The target was a glutaredoxin family protein from Chloroflexota.

Target sequence: MNDLYTTAPTQIVMYTTKYCPDCTRAKKFFEANNIPHLQVGLEGNAEATEFVMKVNHGYRSVPTIVFPDGSVLVEPNWEELKAKFAYA

Starting minibinder sequence: SHNYSPAQREAIRIAENYIVGATKEAYEVRESPALFESFRQDLIEHFGDVVGVTGTKEDAMEVYLRARKRLSPEEQKVLDEIIADILAQ

Predicted complex (target, then binder):
Amino acid sequence: MNDLYTTAPTQIVMYTTKYCPDCTRAKKFFEANNIPHLQVGLEGNAEATEFVMKVNHGYRSVPTIVFPDGSVLVEPNWEELKAKFAYA
Amino acid sequence: SHNYSPAQREAIRIAENYIVGATKEAYEVRESPALFESFRQDLIEHFGDVVGVTGTKEDAMEVYLRARKRLSPEEQKVLDEIIADILAQ
Repeated sequence: MNDLYTTAPTQIVMYTTKYCPDCTRAKKFFEANNIPHLQVGLEGNAEATEFVMKVNHGYRSVPTIVFPDGSVLVEPNWEELKAKFAYA
Repeated sequence: SHNYSPAQREAIRIAENYIVGATKEAYEVRESPALFESFRQDLIEHFGDVVGVTGTKEDAMEVYLRARKRLSPEEQKVLDEIIADILAQ
């Protein structure tokens, strides 16, 4: 029902902050490949910050990208992003 | 330059770090014209945010020049093109 703050969303959810080059990289990858997703900013959002820290064992690592299949990407580089969506 | 509040100094530090990181990303994707141009436009647009934090275009450009010093020579070439575009506005 609500896809936010869960490890079992029905769509991809990307947790980000503003001035974050790693986040910008992920956002541009998703946009360039027309990948539907929700973006959640951590600024002024204690619930999002707490969730990200919970998923990342106490670290506020962004971007944190939660997938419906239960997988999570944290601070992925271009190769990790390409690998996630490459199927063979 | 001006006496910045502690909050302004922190915002300037964050803005400078973003310039460094986003320029490095632009360099990494330089072989993809669409991605490269997208990062370039973000960095040009970011200048307005930096002006809002520093108060003047002159001080905002100093933030870009400080960021430039933290980059490799090849990354500096990328940022120099962006700086030239900012100055042409």

All structures and binding effects described here were predicted by computation, not measured at the bench.

The first step put valine in place of the binder's Tyr18, which lay on helix 1 against the target's Tyr19, Cys20 and Pro21 and hydrogen-bonded to its Thr24. The variant was predicted to bind far worse. No reliable pose emerged, probably because valine could neither cover that patch nor supply the hydrogen bond.

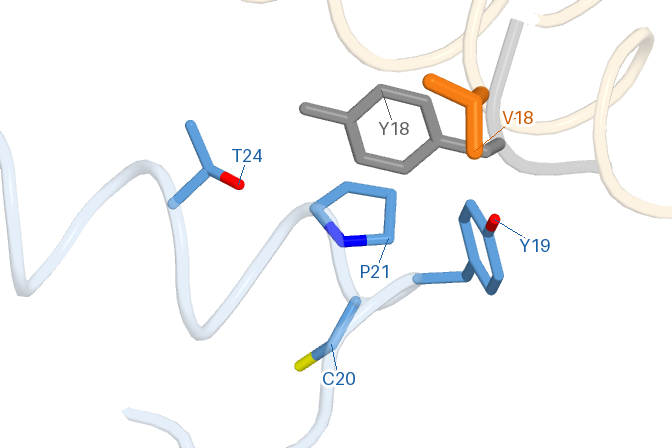
Valine (orange) in place of Tyr18 (gray), with target Tyr19, Cys20, Pro21 and Thr24 in blue. Dashes in these pictures mark polar contacts in a single prediction; the description keeps to bonds found in a majority of the models.

Next came leucine in place of Val29, which rested on the target's Trp78. With leucine, the modelled binder held the target far less firmly. It could not be placed with confidence, so crowding by the longer side chain was only a guess.

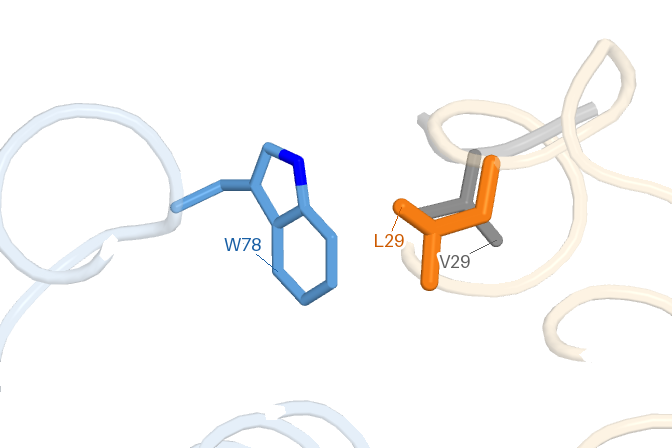
Leucine in place of Val29, beside target Trp78.

Phenylalanine in place of Tyr18 kept the ring that met the target's Tyr19, Cys20 and Pro21 but removed the hydroxyl that bonded to its Thr24. The computed verdict was a large loss. There was no convincing pose, suggesting that the ring alone was not enough.

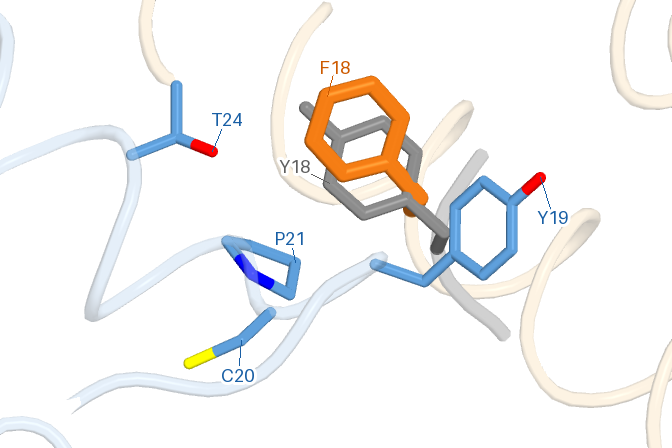
Phenylalanine in place of Tyr18, with target Tyr19, Cys20, Pro21 and Thr24.

Aspartate was then tried in place of Glu25. The glutamate packed and formed a salt bridge with the target's Arg25 and hydrogen-bonded to its Trp78, but also sat near its negatively charged Asp22. The predicted outcome was a large gain of affinity, making this the best design so far. Aspartate kept the favorable contacts and added packing on Trp78, although binder Ile14 eased off target Tyr19. The shorter side chain probably helped by keeping its charge clear of Asp22.

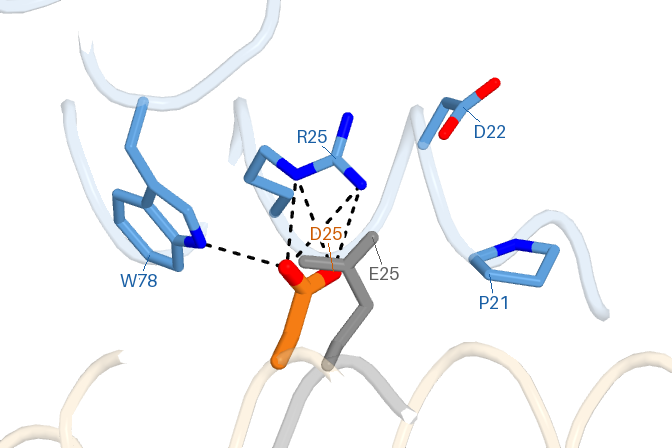
Aspartate in place of Glu25, with target Pro21, Asp22, Arg25 and Trp78.

With Asp25 carried forward, alanine went in place of Ser38, a helix 2 residue that touched and hydrogen-bonded to the target's Lys28. The mutation hurt predicted binding. Alanine still touched the lysine, so the missing hydrogen bond was the likely cost.

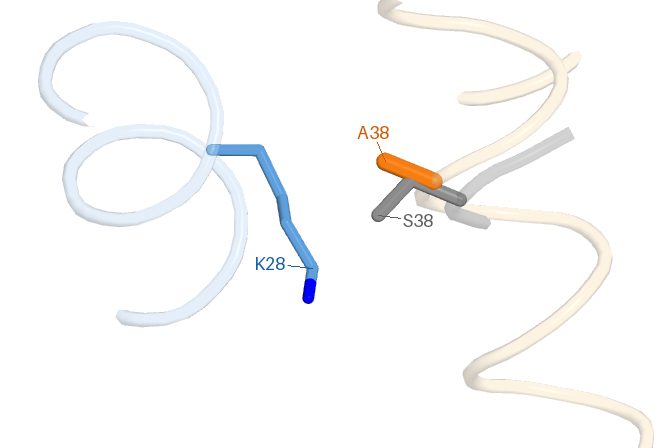
Alanine in place of Ser38, beside target Lys28.

One turn along, leucine was put in place of Asp42, the salt-bridge partner of the same lysine. This variant was computed to bind far worse than the best design so far. It had no dependable pose, presumably because a hydrocarbon could not replace the charge pairing.

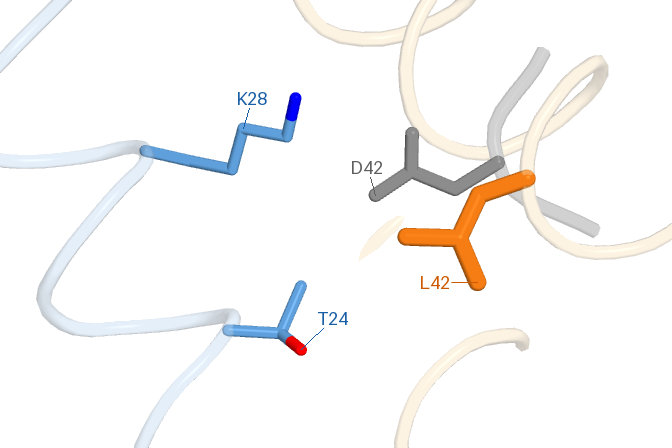
Leucine in place of Asp42, with target Thr24 and Lys28.

Threonine in place of Ser38 added a methyl group to the side chain that bonded to target Lys28. The binder was predicted to hold the target far less firmly. Threonine touched the lysine without hydrogen-bonding to it, and its branch may have both turned the hydroxyl away and crowded the site.

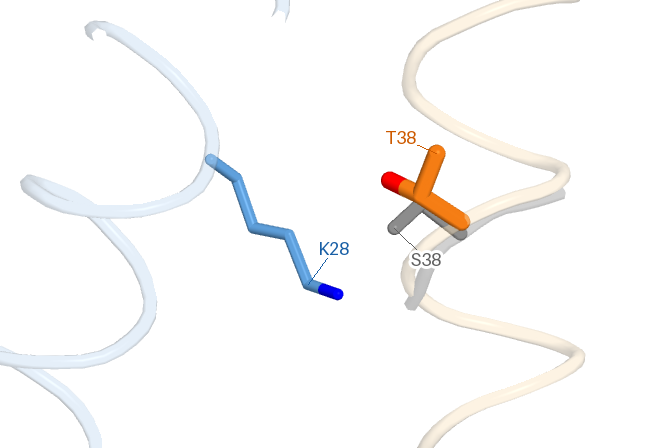
Threonine in place of Ser38, beside target Lys28.

The next step put leucine in place of Asp25, which paired with target Arg25, hydrogen-bonded to target Trp78 and packed against both. The modelled verdict was a large loss. Leucine lay against the target's Pro21 and Arg25 with no polar bonds. The binder's Glu28 and Phe39 also came off Trp78, and its Leu35 off target Lys28, suggesting that the carboxylate had helped seat the wider interface.

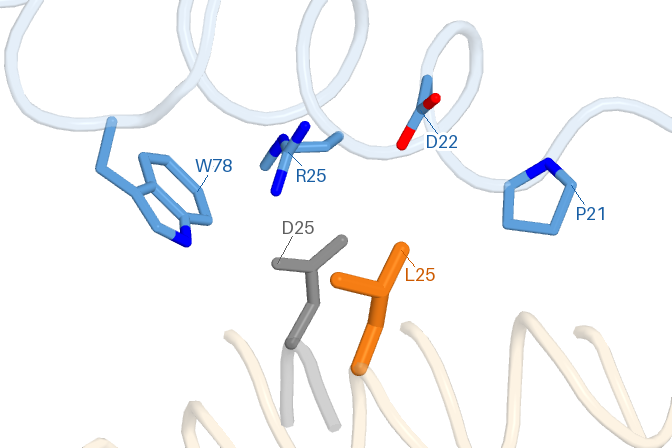
Leucine in place of Asp25, with target Pro21, Asp22, Arg25 and Trp78.

Glutamate in place of Leu35 changed a helix 2 residue nestled against the target's Lys28, Ala32 and Trp78. The prediction was a large loss of affinity. No trustworthy complex formed in the model. Even with a lysine nearby, this mostly nonpolar patch was probably a costly place to bury a charge.

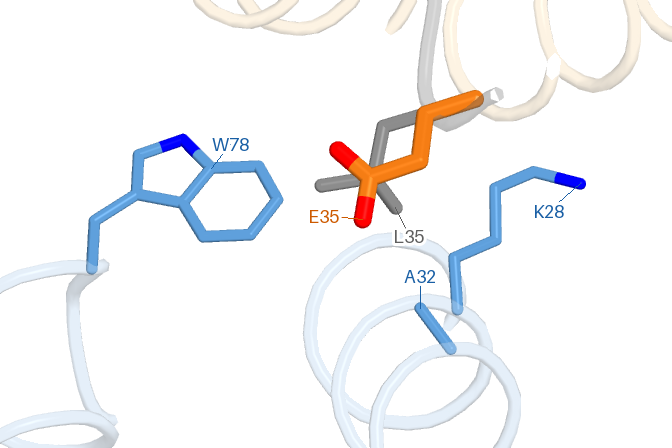
Glutamate in place of Leu35, with target Lys28, Ala32 and Trp78.

On helix 1, serine went in place of Gly21, which only grazed the target's Pro21. This hurt computed binding badly. Serine pressed against the proline, while binder Asp25 lost its packing on target Arg25, as though even a small side chain wedged the surfaces apart.

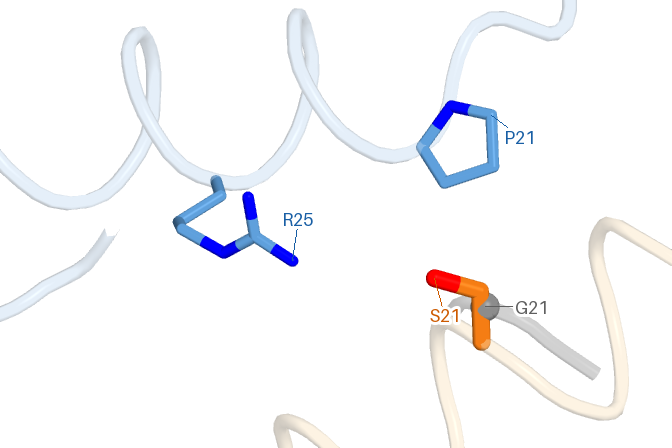
Serine in place of Gly21, with target Pro21 and Arg25.

Tryptophan in place of Asp42 set a large ring where the salt bridge to target Lys28 had been. The variant was predicted to bind far worse. Its pose was uncertain, and extra surface was apparently no substitute for the charge.

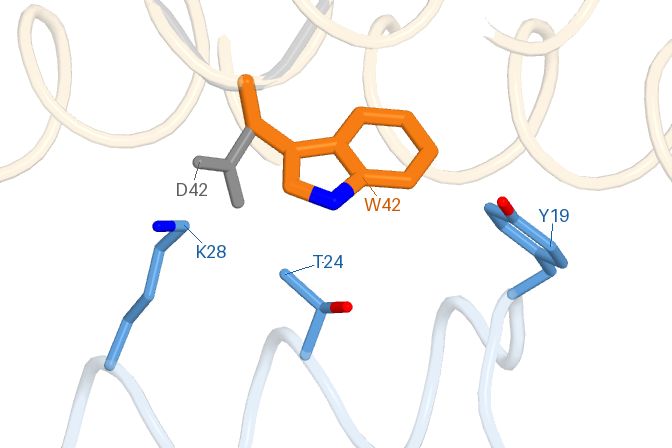
Tryptophan in place of Asp42, laid onto the earlier design's pose, with target Tyr19, Thr24 and Lys28.

Histidine was tried in place of Tyr18, the residue spanning the target's Tyr19, Cys20, Pro21 and Thr24. In the model, the binder held the target far less firmly. Histidine retained the packing and hydrogen-bonded to the backbone of Tyr19 and Cys20, but not to Thr24. Binder Ile14 returned to Tyr19, but binder His46 lost its packing there and binder Asp49 its hydrogen bond, while binder Phe39 left Thr24. The smaller ring seemed to have found new partners at the expense of helix 2.

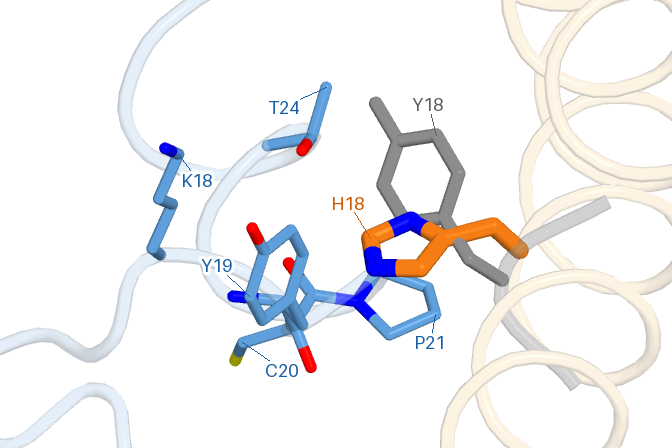
Histidine in place of Tyr18, with target Lys18, Tyr19, Cys20, Pro21 and Thr24.

Asparagine in place of Asp25 offered the target's Arg25 and Trp78 a neutral partner of nearly the same shape. The computed verdict was a large loss. Asparagine touched and hydrogen-bonded to Arg25 and bonded to the backbone of target Pro21, but the salt bridge was gone, and both this residue and binder Phe39 lost contact with Trp78. Together with the leucine result, this argued that the charge itself mattered.

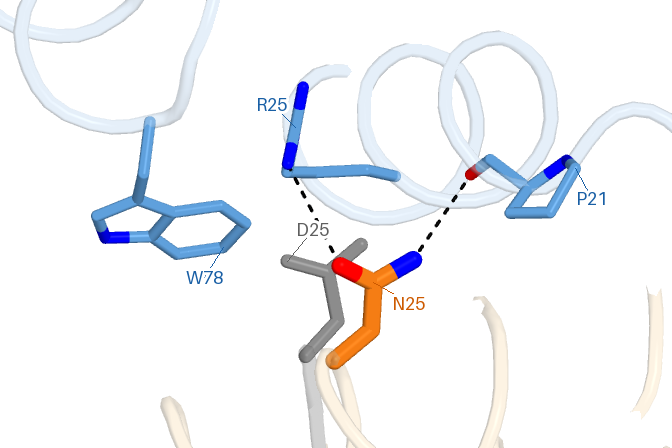
Asparagine in place of Asp25, with target Pro21, Arg25 and Trp78.

Serine then went in place of Ile14, a helix 1 residue that merely brushed target Tyr19 in the best design so far. The predicted outcome was a large loss of affinity. Serine made no lasting contact with the target, but losing so light a touch did not explain the size of the effect.

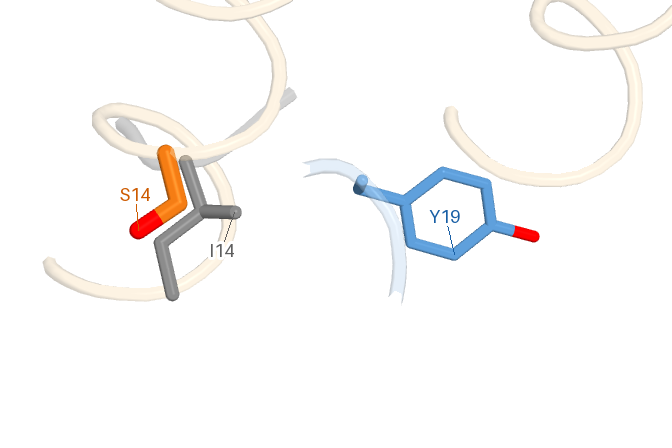
Serine in place of Ile14, beside target Tyr19.

Isoleucine in place of Asp42 exchanged the acidic partner of target Lys28 for a branched hydrocarbon. The mutation greatly hurt predicted binding. As with leucine and tryptophan, no reliable pose emerged, which again pointed to a need for the salt bridge, although only hydrophobic replacements had been tried.

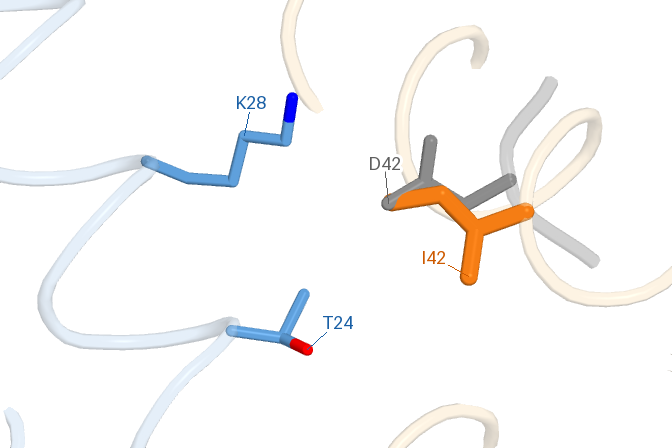
Isoleucine in place of Asp42, with target Thr24 and Lys28.

Leucine was put in place of Ala22, which scarcely reached the target's Pro21 from helix 1. The variant was predicted to bind far better and became the best design so far. Leucine settled against target Thr24, which binder Phe39 no longer touched, and binder Ile14 regained its packing on target Tyr19. The larger side chain probably filled space that alanine had left empty.

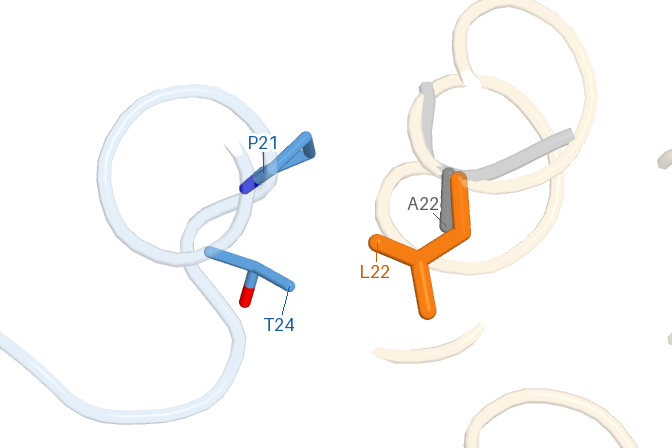
Leucine in place of Ala22, with target Pro21 and Thr24.

With Leu22 and Asp25 retained, leucine went in place of Gly21, still in glancing contact with target Pro21. The modelled binder held the target far less firmly. It found no convincing pose, consistent with the serine result in suggesting little room for a side chain there.

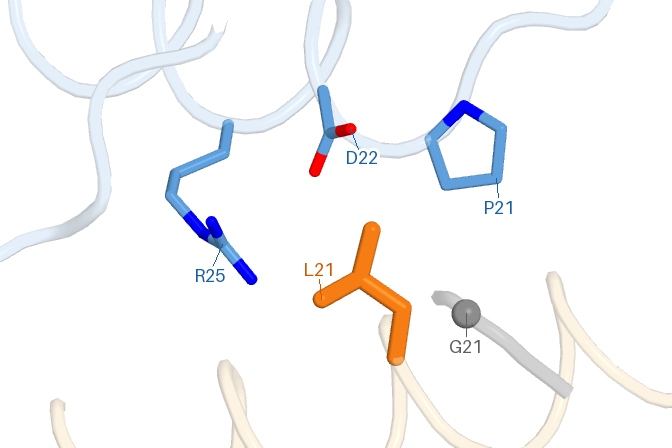
Leucine in place of Gly21, with target Pro21, Asp22 and Arg25.

The best design overall carried leucine in place of Ala22 and aspartate in place of Glu25. It ranked far above the start in predicted binding, and its interface was modelled with confidence.

Final sequence: SHNYSPAQREAIRIAENYIVGLTKDAYEVRESPALFESFRQDLIEHFGDVVGVTGTKEDAMEVYLRARKRLSPEEQKVLDEIIADILAQ

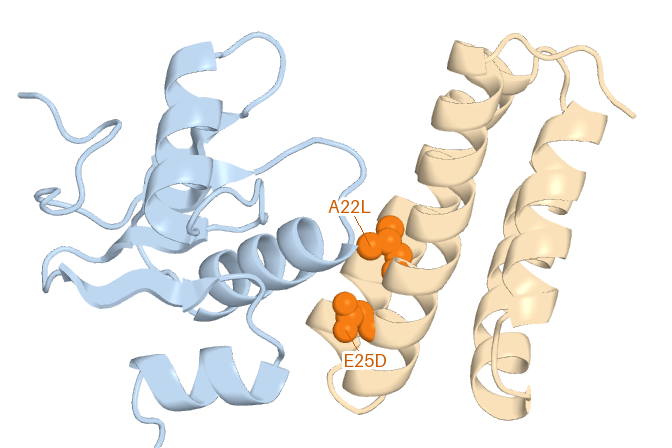
The whole final complex, with the target pale blue, the binder pale orange, and the changed side chains, Leu22 and Asp25, as orange spheres.

On the binder's helix 1, the predictions favored tyrosine at 18, with its ring across the target's Tyr19, Cys20 and Pro21 and its hydroxyl on Thr24, and leucine at 22 against that same threonine. At 25 they favored a short acid that engaged the target's Arg25 and Trp78 while avoiding its Asp22. Glycine was preferred at 21, valine at 29 and, for less obvious reasons, isoleucine at 14.

On helix 2, they favored serine at 38 and aspartate at 42 as polar partners for target Lys28, and a nonpolar leucine at 35 between the target's Lys28, Ala32 and Trp78. The binder's Glu28 and Phe39 also lay against Trp78, and its His46 and Asp49 against target Tyr19, but their preferences went untested. The changes to avoid, on these predictions, were adding a side chain at 21, removing the charge at 25 or 42, and placing an acid at 35. Even phenylalanine at 18, leucine at 29 and threonine at 38 were strongly disfavored, so chemical resemblance was a poor guide where the fit appeared to depend on exact reach and hydrogen-bond geometry.